# Side-chain swaps in a minibinder against an Arcicella Hpt domain-containing protein

Target, the Hpt domain-containing protein from Arcicella (possibly a single domain of it): MSAISHPLLDSKYLHEIYGGDQSIIQIMFETFLEDSLTTWDEIYLAIEQKDFLKVGALSHQIKPSFSMVGLTQFHAKIQAFENLSKNNSSQEILMANYLELDTQVKEAKKVIETLLSEMN

Starting minibinder, 92 residues: MSLKEKVKKEKKKKFKKYKKILRRIFKIFKKRQSAGKEFLKLVKLTRKAYRKDMRILDKLGNGEELDEEDEESLEEIKELLEEVGELAAELE

In silico complex, binder last:
């Protein structure tokens, strides 16, 4: 059984948590795609609705999800976005930063989906 | 139903059980900033129980009888999952 390896994923951290158990990793990847990325999409809606408290709350909530699936580089990126939402940034600034980060999130999504397909 | 089919069905049932447990653990730590040691502990306890469950099912699928070590493993699975449940409830 091959180790999980991709530049976007922290392979050492994943092994530390999951010990190479692909069934467990599969469940965690699936949960991230279903639950955490749904929360990510809710941030878009909160920006559209000008609900800046909710933008901050959802950004704060979602940060650990990325780490739990080995996307550890995203923690700092989500933290920076959370800070923007809490420092009175305009809707336009928040949306521009969200969309730029969303490109990276969508890339990570594809990586995880591909790895899941290889596990099945 | 053949032995292989019965064991395959039981493996799917167990996988769904562990999936529910691991999803619960994930959601607990989705909202927490300090998901290090406690998250690792809960995942490791669950993995240990899962491995024991699957090993026992593999033996049964091979037509093997359970021995004393296997019966001890069944009790350990119960204890591990009780600990997971207690710790998870404490964190929720």
């Amino acid at each position: 059984m091959s180790a999980i390896s991709h530049p976007l994923l922290d392979s050492k951290y994943l092994h530390e948590i999951y010990g190479g158990d692909q069934s467990i990793i599969q469940i965690m990847f699936e949960t991230f795609l279903e639950d955490s990325l749904t929360t990510w999409d809710e941030i878009y809606l909160a920006i559209e609705q000008k609900d800046f408290l909710k933008v901050g709350a959802l950004s704060h909530q979602i940060k650990p999800s990325f780490s739990m699936v080995g996307l550890t580089q995203f923690h700092a990126k989500i933290q920076a976005f959370e800070n923007l939402s809490k420092n009175n940034s305009s809707q336009e600034i928040l949306m521009a930063n969200y969309l730029e980060l969303d490109t990276q999130v969508k890339e990570a999504k594809k990586v995880i989906e591909t790895l899941l397909s290889e596990m099945n | 139903m053949s032995l292989k089919e019965k064991v395959k069905k039981e493996k799917k049932k167990k996988f769904k059980k562990y999936k529910k447990i691991l999803r619960r653990i994930f959601k607990i730590f989705k909202k927490r900033q300090s998901a290090g040691k406690e998250f690792l502990k809960l995942v490791k306890l669950t993995r240990k129980a899962y491995r024991k469950d699957m090993r026992i099912l593999d033996k049964l699928g091979n037509g093997e009888e359970l021995d004393e070590e296997d019966e001890e493993s069944l009790e350990e699975i119960k204890e591990l999952l009780e600990e997971v449940g207690e710790l998870a409830a404490e964190l929720e």

The target site was mostly helical, with nonpolar residues (Ile17, Ile24, Ile27, Met28, Phe32, Pro64, Met68) alongside Tyr18 and the acidic Asp21, Glu30, Glu34 and Asp35. The binder faced it with two helices and their connecting loop. All structures and binding effects described here were computed, not observed. Each design introduced swaps into the best binder so far, termed the incumbent.

## Phe26Leu + Phe39Trp

Once Phe26Leu + Phe39Trp was made, the predicted interaction was severely undermined. In helix 1, Phe26 had lain against target Met28, Thr31, Phe32, Ser65 and Met68, whereas leucine reached only Thr31. In helix 2, Trp39 kept target Met28 and Met68 but lost Ile17 and Tyr18. Poorer nonpolar packing was the likely cause, though neither swap was isolated.

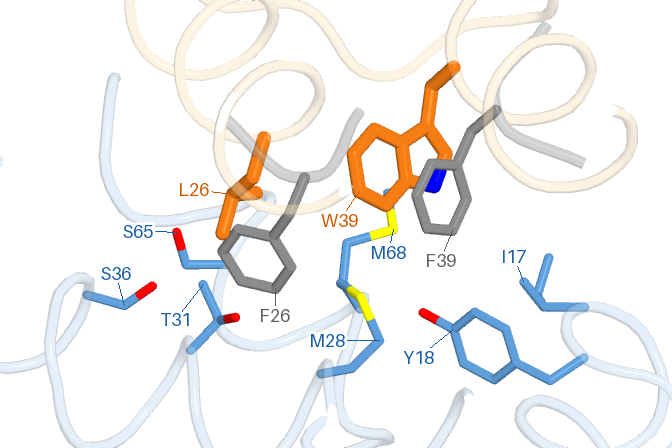
Phe26Leu + Phe39Trp, with old side chains gray, new ones orange and target residues, including Met28, Thr31 and Met68, blue. These views use one predicted model apiece and draw its polar contacts as dashes; a bond that most other predictions lack is treated as absent in the text.

## Lys30Phe + Arg55Tyr

Carrying Lys30Phe + Arg55Tyr, the binder was essentially unchanged in predicted binding, and the starting design remained the incumbent. Position 30 in helix 1 lost its salt bridge to target Asp35 and hydrogen bond to Thr39, but the ring gained target Ser36, Ile62 and Ser65, perhaps in compensation. Position 55 made no lasting contact in either form.

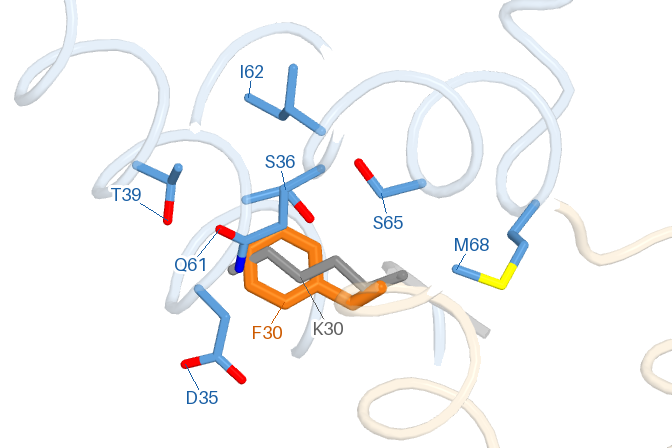
Lys30Phe beside target Asp35, Thr39 and Ile62.

## Ala35Leu + Leu40Tyr

Relative to the incumbent, Ala35Leu + Leu40Tyr strengthened the modelled association and was carried forward. In the loop, Ala35 had lacked a stable partner, while the longer leucine reached target Ser67 and Met68. In helix 2, Tyr40 kept target Ile17 and lost Glu16. Wider nonpolar coverage plausibly helped, but the gain belonged to the pair.

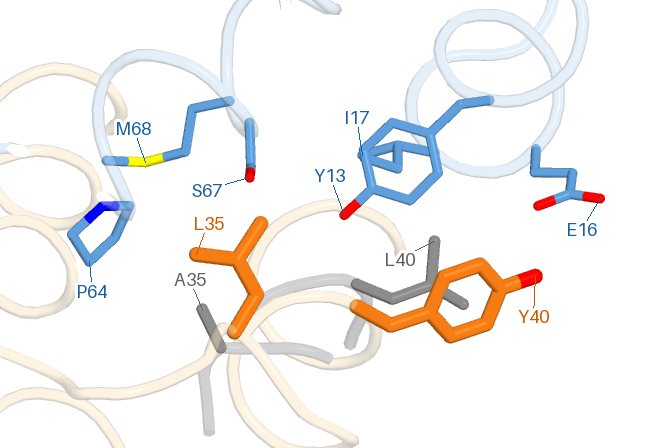
Ala35Leu + Leu40Tyr with target Ile17, Ser67 and Met68.

## Lys30Pro + Gln33Leu

Once Lys30Pro + Gln33Leu was introduced, the computed interaction was greatly weakened. Position 30 lost its bonds to target Asp35 and Thr39, and loop position 33 its hydrogen bond to target His60. Because the design with Phe30 had tolerated losing the lysine, proline's tendency to disrupt helices may have contributed.

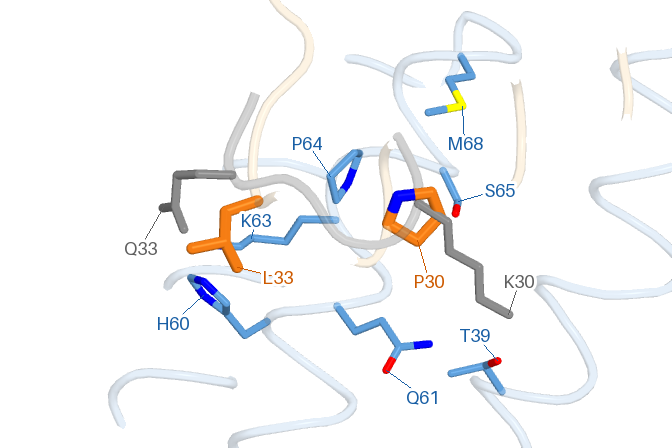
Lys30Pro + Gln33Leu near target Thr39, His60 and Gln61.

## Arg47Met

Carrying Arg47Met, the binder was severely impaired in predicted binding. From helix 2, arginine had formed a salt bridge with target Asp21 and a hydrogen bond to the Tyr18 backbone. Methionine still rested against target Tyr18 and Ile24 but made neither bond, suggesting that packing could not replace the charged guanidinium group.

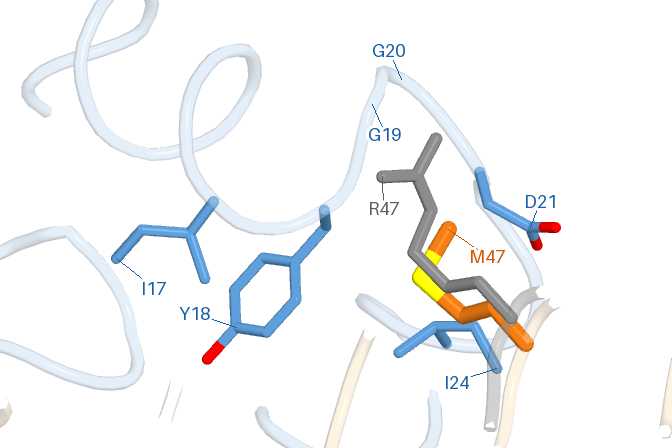
Arg47Met beside target Tyr18, Asp21 and Ile24.

## Phe29Leu

Relative to the incumbent, Phe29Leu greatly weakened the modelled association. This helix 1 position kept target Met68 and even added Pro64, so its own contacts did not explain the result. Binder Leu35, Phe39 and Val43 lost target Ser67, Met28 and Ile17, respectively, hinting that the ring supported the wider interface.

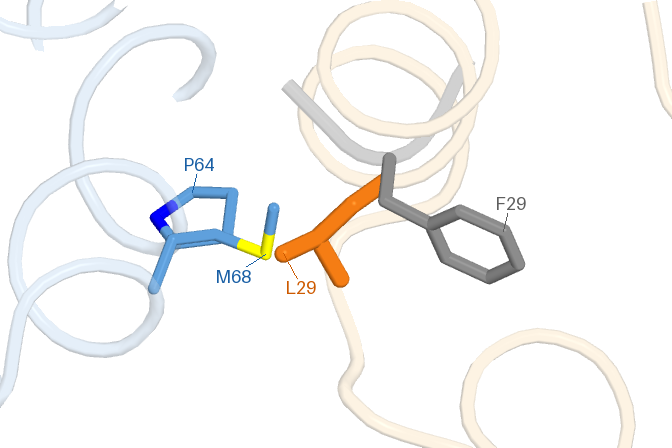
Phe29Leu with target Pro64 and Met68.

## Arg32Gln + Leu35Phe

Once Arg32Gln + Leu35Phe was made, the predicted interaction was undermined. Position 32 in helix 1 only grazed target Pro64 in either form, while Phe35 lost leucine's hold on target Ser67 and Met68. The rigid ring may have fitted poorly, although an effect of removing the arginine could not be excluded.

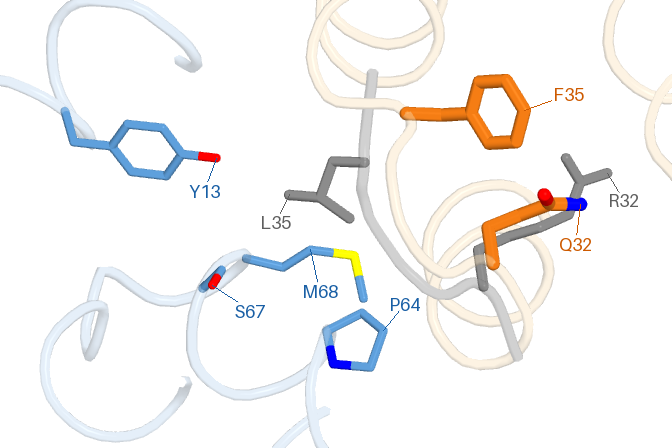
Arg32Gln + Leu35Phe near target Pro64, Ser67 and Met68.

## Phe15Tyr + Asp58Asn

Carrying Phe15Tyr + Asp58Asn, the binder improved in predicted binding and became the incumbent. In helix 1, Tyr15 retained target Ile27 and added hydrogen bonds to Gln26 and Glu30. Binder Tyr40 and Arg47 gained hydrogen bonds to target Tyr13 and the Ile17 backbone, respectively. Position 58 had no persistent contact, though removing its negative charge might have suited the acidic site.

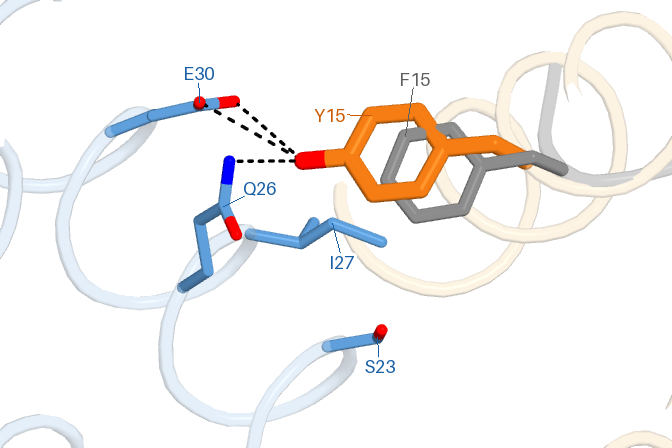
Phe15Tyr beside target Gln26, Ile27 and Glu30.

## Gln33Gly

Relative to the incumbent, Gln33Gly strengthened the computed association and was retained. Glycine gave up the hydrogen bond to target His60 and merely brushed that region, while binder Leu35 gained packing with target Pro64, and binder Lys30 with target Thr39. Glycine's backbone freedom may have let the loop settle better, outweighing losses such as the bond from binder Tyr15 to target Glu30.

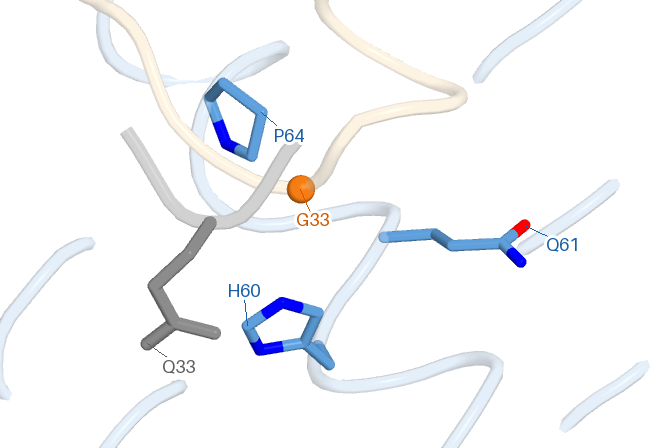
Gln33Gly near target His60, Gln61 and Pro64, with the old binder superimposed on the new pose.

## Phe26Met

With Phe26Met in place, the predicted interaction was roughly preserved, and the incumbent stood. Methionine kept target Met28, Thr31 and Met68 while losing Phe32 and Ser65. Unlike the earlier leucine, it still spanned both target methionines, which may have been sufficient.

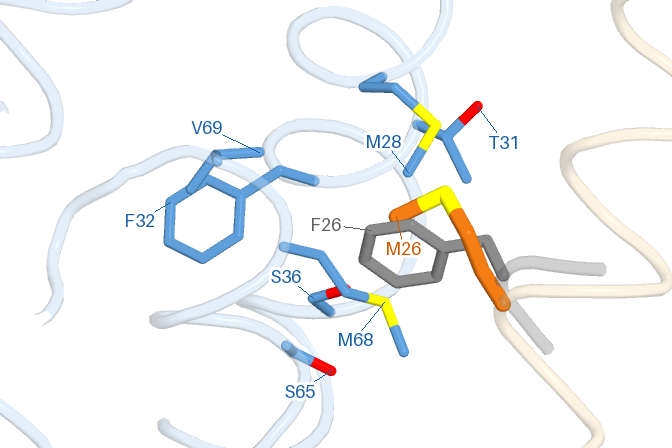
Phe26Met among target Met28, Thr31, Phe32 and Met68.

## Lys30Arg + Tyr50Gln

Carrying Lys30Arg + Tyr50Gln, the binder was impaired in modelled binding. Arg30 kept the hydrogen bond to target Thr39 but, despite its charge, lost the Asp35 salt bridge. In helix 2, Gln50 preserved tyrosine's hydrogen bond to target Ser23. The cost could have come from losing the bridge without the broader packing of Phe30, or from removing the ring at position 50.

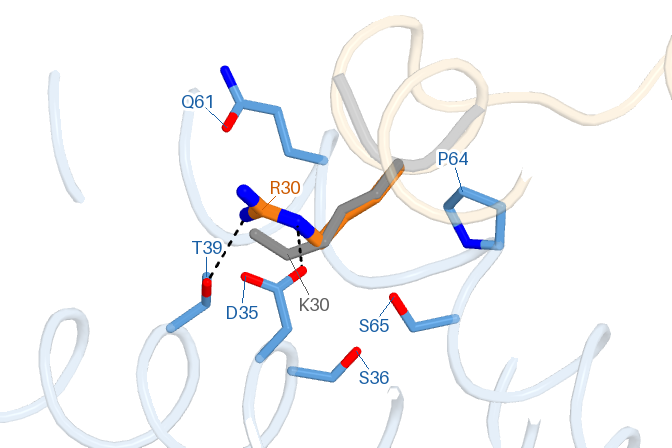
Lys30Arg with target Asp35, Thr39 and Gln61.

## Tyr15Phe

Relative to the incumbent, Tyr15Phe did not appreciably alter the predicted association and was not adopted. Phenylalanine kept target Ser23 and Ile27, losing only the hydrogen bond to Gln26. The hydroxyl thus appeared dispensable in this background, which cautioned against crediting it with the earlier paired gain.

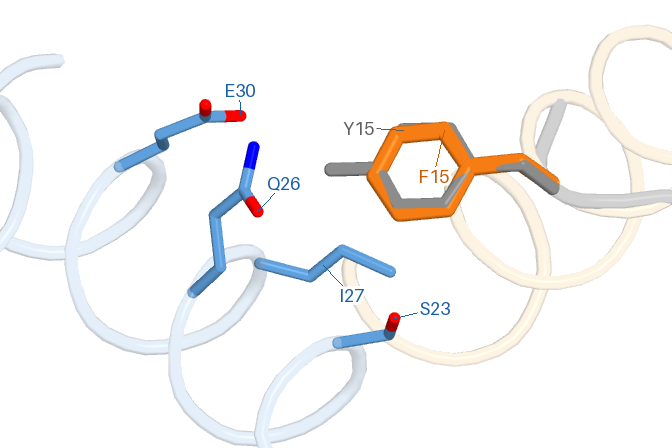
Tyr15Phe beside target Ser23, Gln26 and Ile27.

## Arg23Ala

Once Arg23Ala was made, the computed interaction stayed about level with that of the incumbent, which was kept. This helix 1 position lost its salt bridge to target Glu34 and most of its contact with Thr31. Binder Lys19 picked up a bridge to target Glu34, possibly offsetting the loss.

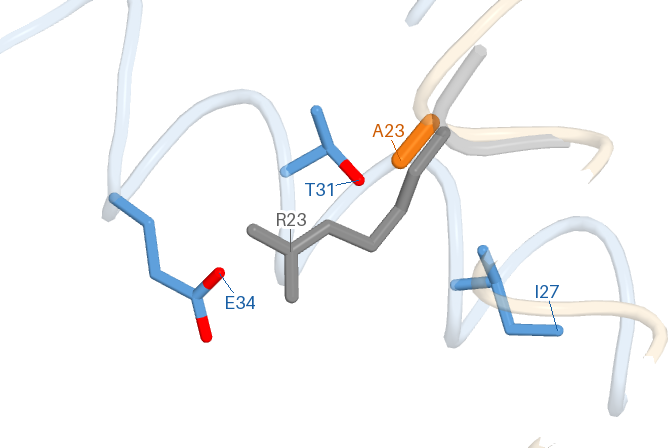
Arg23Ala near target Ile27, Thr31 and Glu34.

## Phe39Met

Carrying Phe39Met, the binder was predicted to bind less well. Phenylalanine had spanned target Ile17, Met28 and Met68, whereas methionine reached only Met68. A swap tolerated at position 26 was therefore costly here, probably because the broad ring was needed to cover this patch.

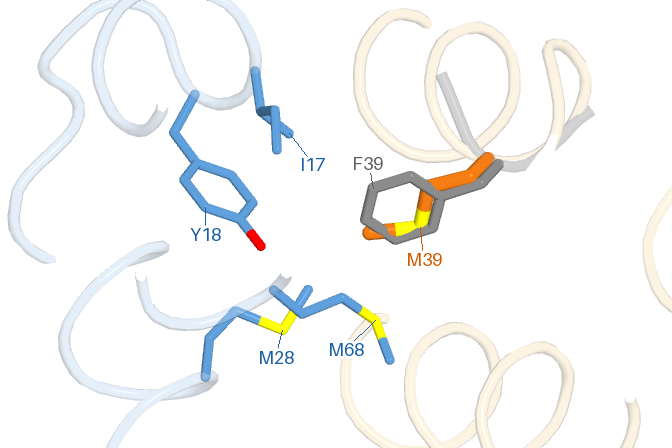
Phe39Met among target Ile17, Met28 and Met68.

## Leu22Met + Phe39Asp

Relative to the incumbent, Leu22Met + Phe39Asp greatly weakened the modelled association. In helix 1, Met22 kept target Ile24 and Ile27 and added Met28. Asp39, however, held none of the ring's contacts, and binder Lys30 lost its bridge to target Asp35. A carboxylate facing nonpolar surface was the likelier cause, although the swaps were not separated.

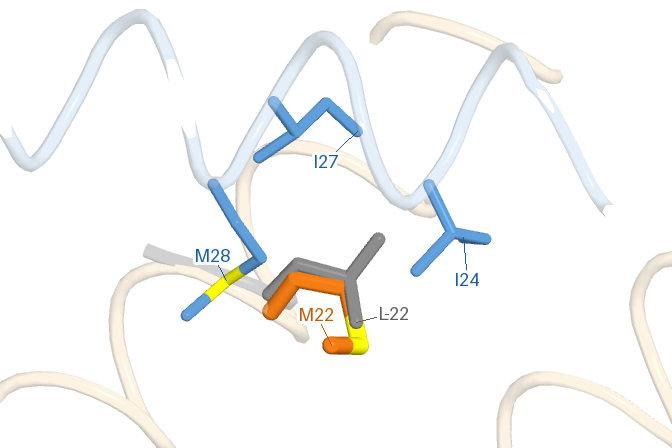
Leu22Met with target Ile24, Ile27 and Met28.

## Leu35Ile

Once Leu35Ile was introduced, the predicted interaction was essentially preserved, and the incumbent kept leucine. Isoleucine maintained target Pro64 and Met68 and added Ser67, suggesting that either branched aliphatic side chain suited this loop position.

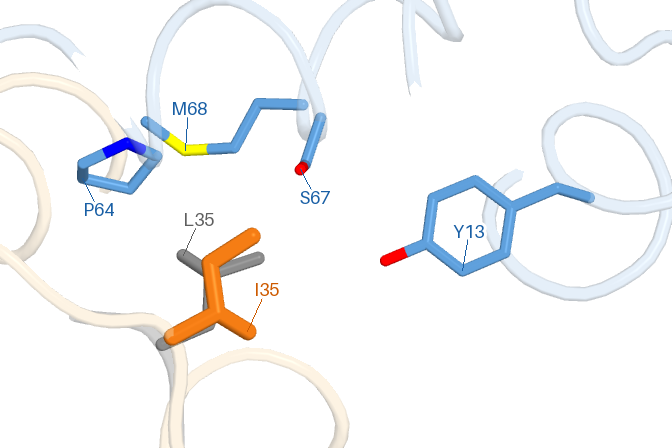
Leu35Ile beside target Pro64, Ser67 and Met68.

## Tyr50Phe

Carrying Tyr50Phe, the binder was about unchanged in computed binding and did not displace the incumbent. The hydrogen bond to target Ser23 gave way to packing against Ser23 and Ile24, so the ring appeared sufficient without its hydroxyl.

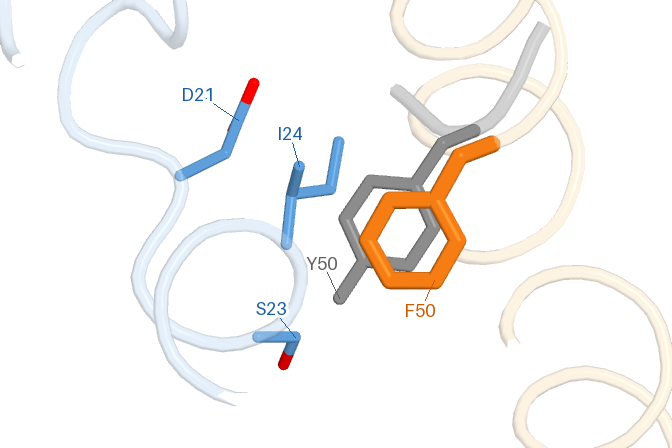
Tyr50Phe near target Asp21, Ser23 and Ile24.

## Leu22Gly

Relative to the incumbent, Leu22Gly weakened the predicted association. Leucine had nestled against target Ile24 and Ile27, whereas glycine only skimmed Ile27 and Met28. Binder Phe39 and Arg47 also lost target Met28 and Ile24, respectively. Glycine probably left a gap and may have destabilized helix 1.

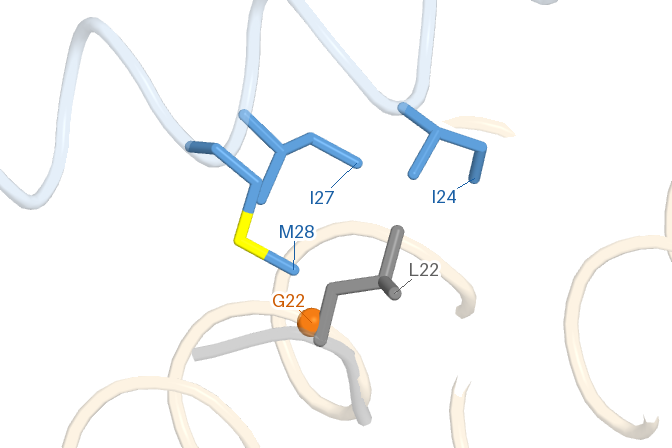
Leu22Gly with target Ile24, Ile27 and Met28.

## Ala35Leu + Leu40Tyr + Phe15Tyr + Asp58Asn + Gln33Gly

The best design overall combined these swaps. It was predicted to bind far better than the starting binder, and its interface was modelled with confidence.

Final sequence: MSLKEKVKKEKKKKYKKYKKILRRIFKIFKKRGSLGKEFYKLVKLTRKAYRKDMRILNKLGNGEELDEEDEESLEEIKELLEEVGELAAELE

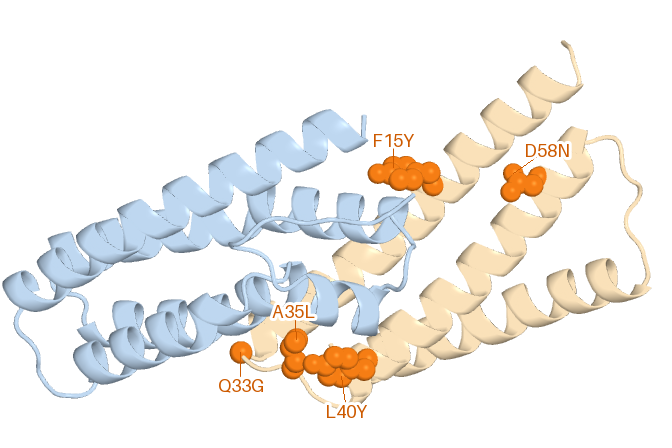
The final complex, with the target pale blue, the binder pale orange and side chains differing from the start as orange spheres.

The predictions favored a nonpolar binder core over target Ile17, Ile24, Ile27, Met28 and Met68: phenylalanine at positions 29 and 39, phenylalanine or methionine at 26, and a substantial side chain such as leucine at 22. The clearest polar requirement was binder Arg47, bonded to target Asp21 and the Tyr18 backbone. In the binder loop, they favored glycine at 33 and leucine or isoleucine at 35. Either phenylalanine or tyrosine served at 15 and 50, Arg23 was dispensable, and Tyr40 and Asn58 were supported only as members of pairs.

They disfavored methionine at binder positions 39 and 47, leucine at 29 and glycine at 22. Paired swaps also argued, less conclusively, against leucine at 26, tryptophan or aspartate at 39, proline or arginine at 30, phenylalanine at 35 and glutamine at 50.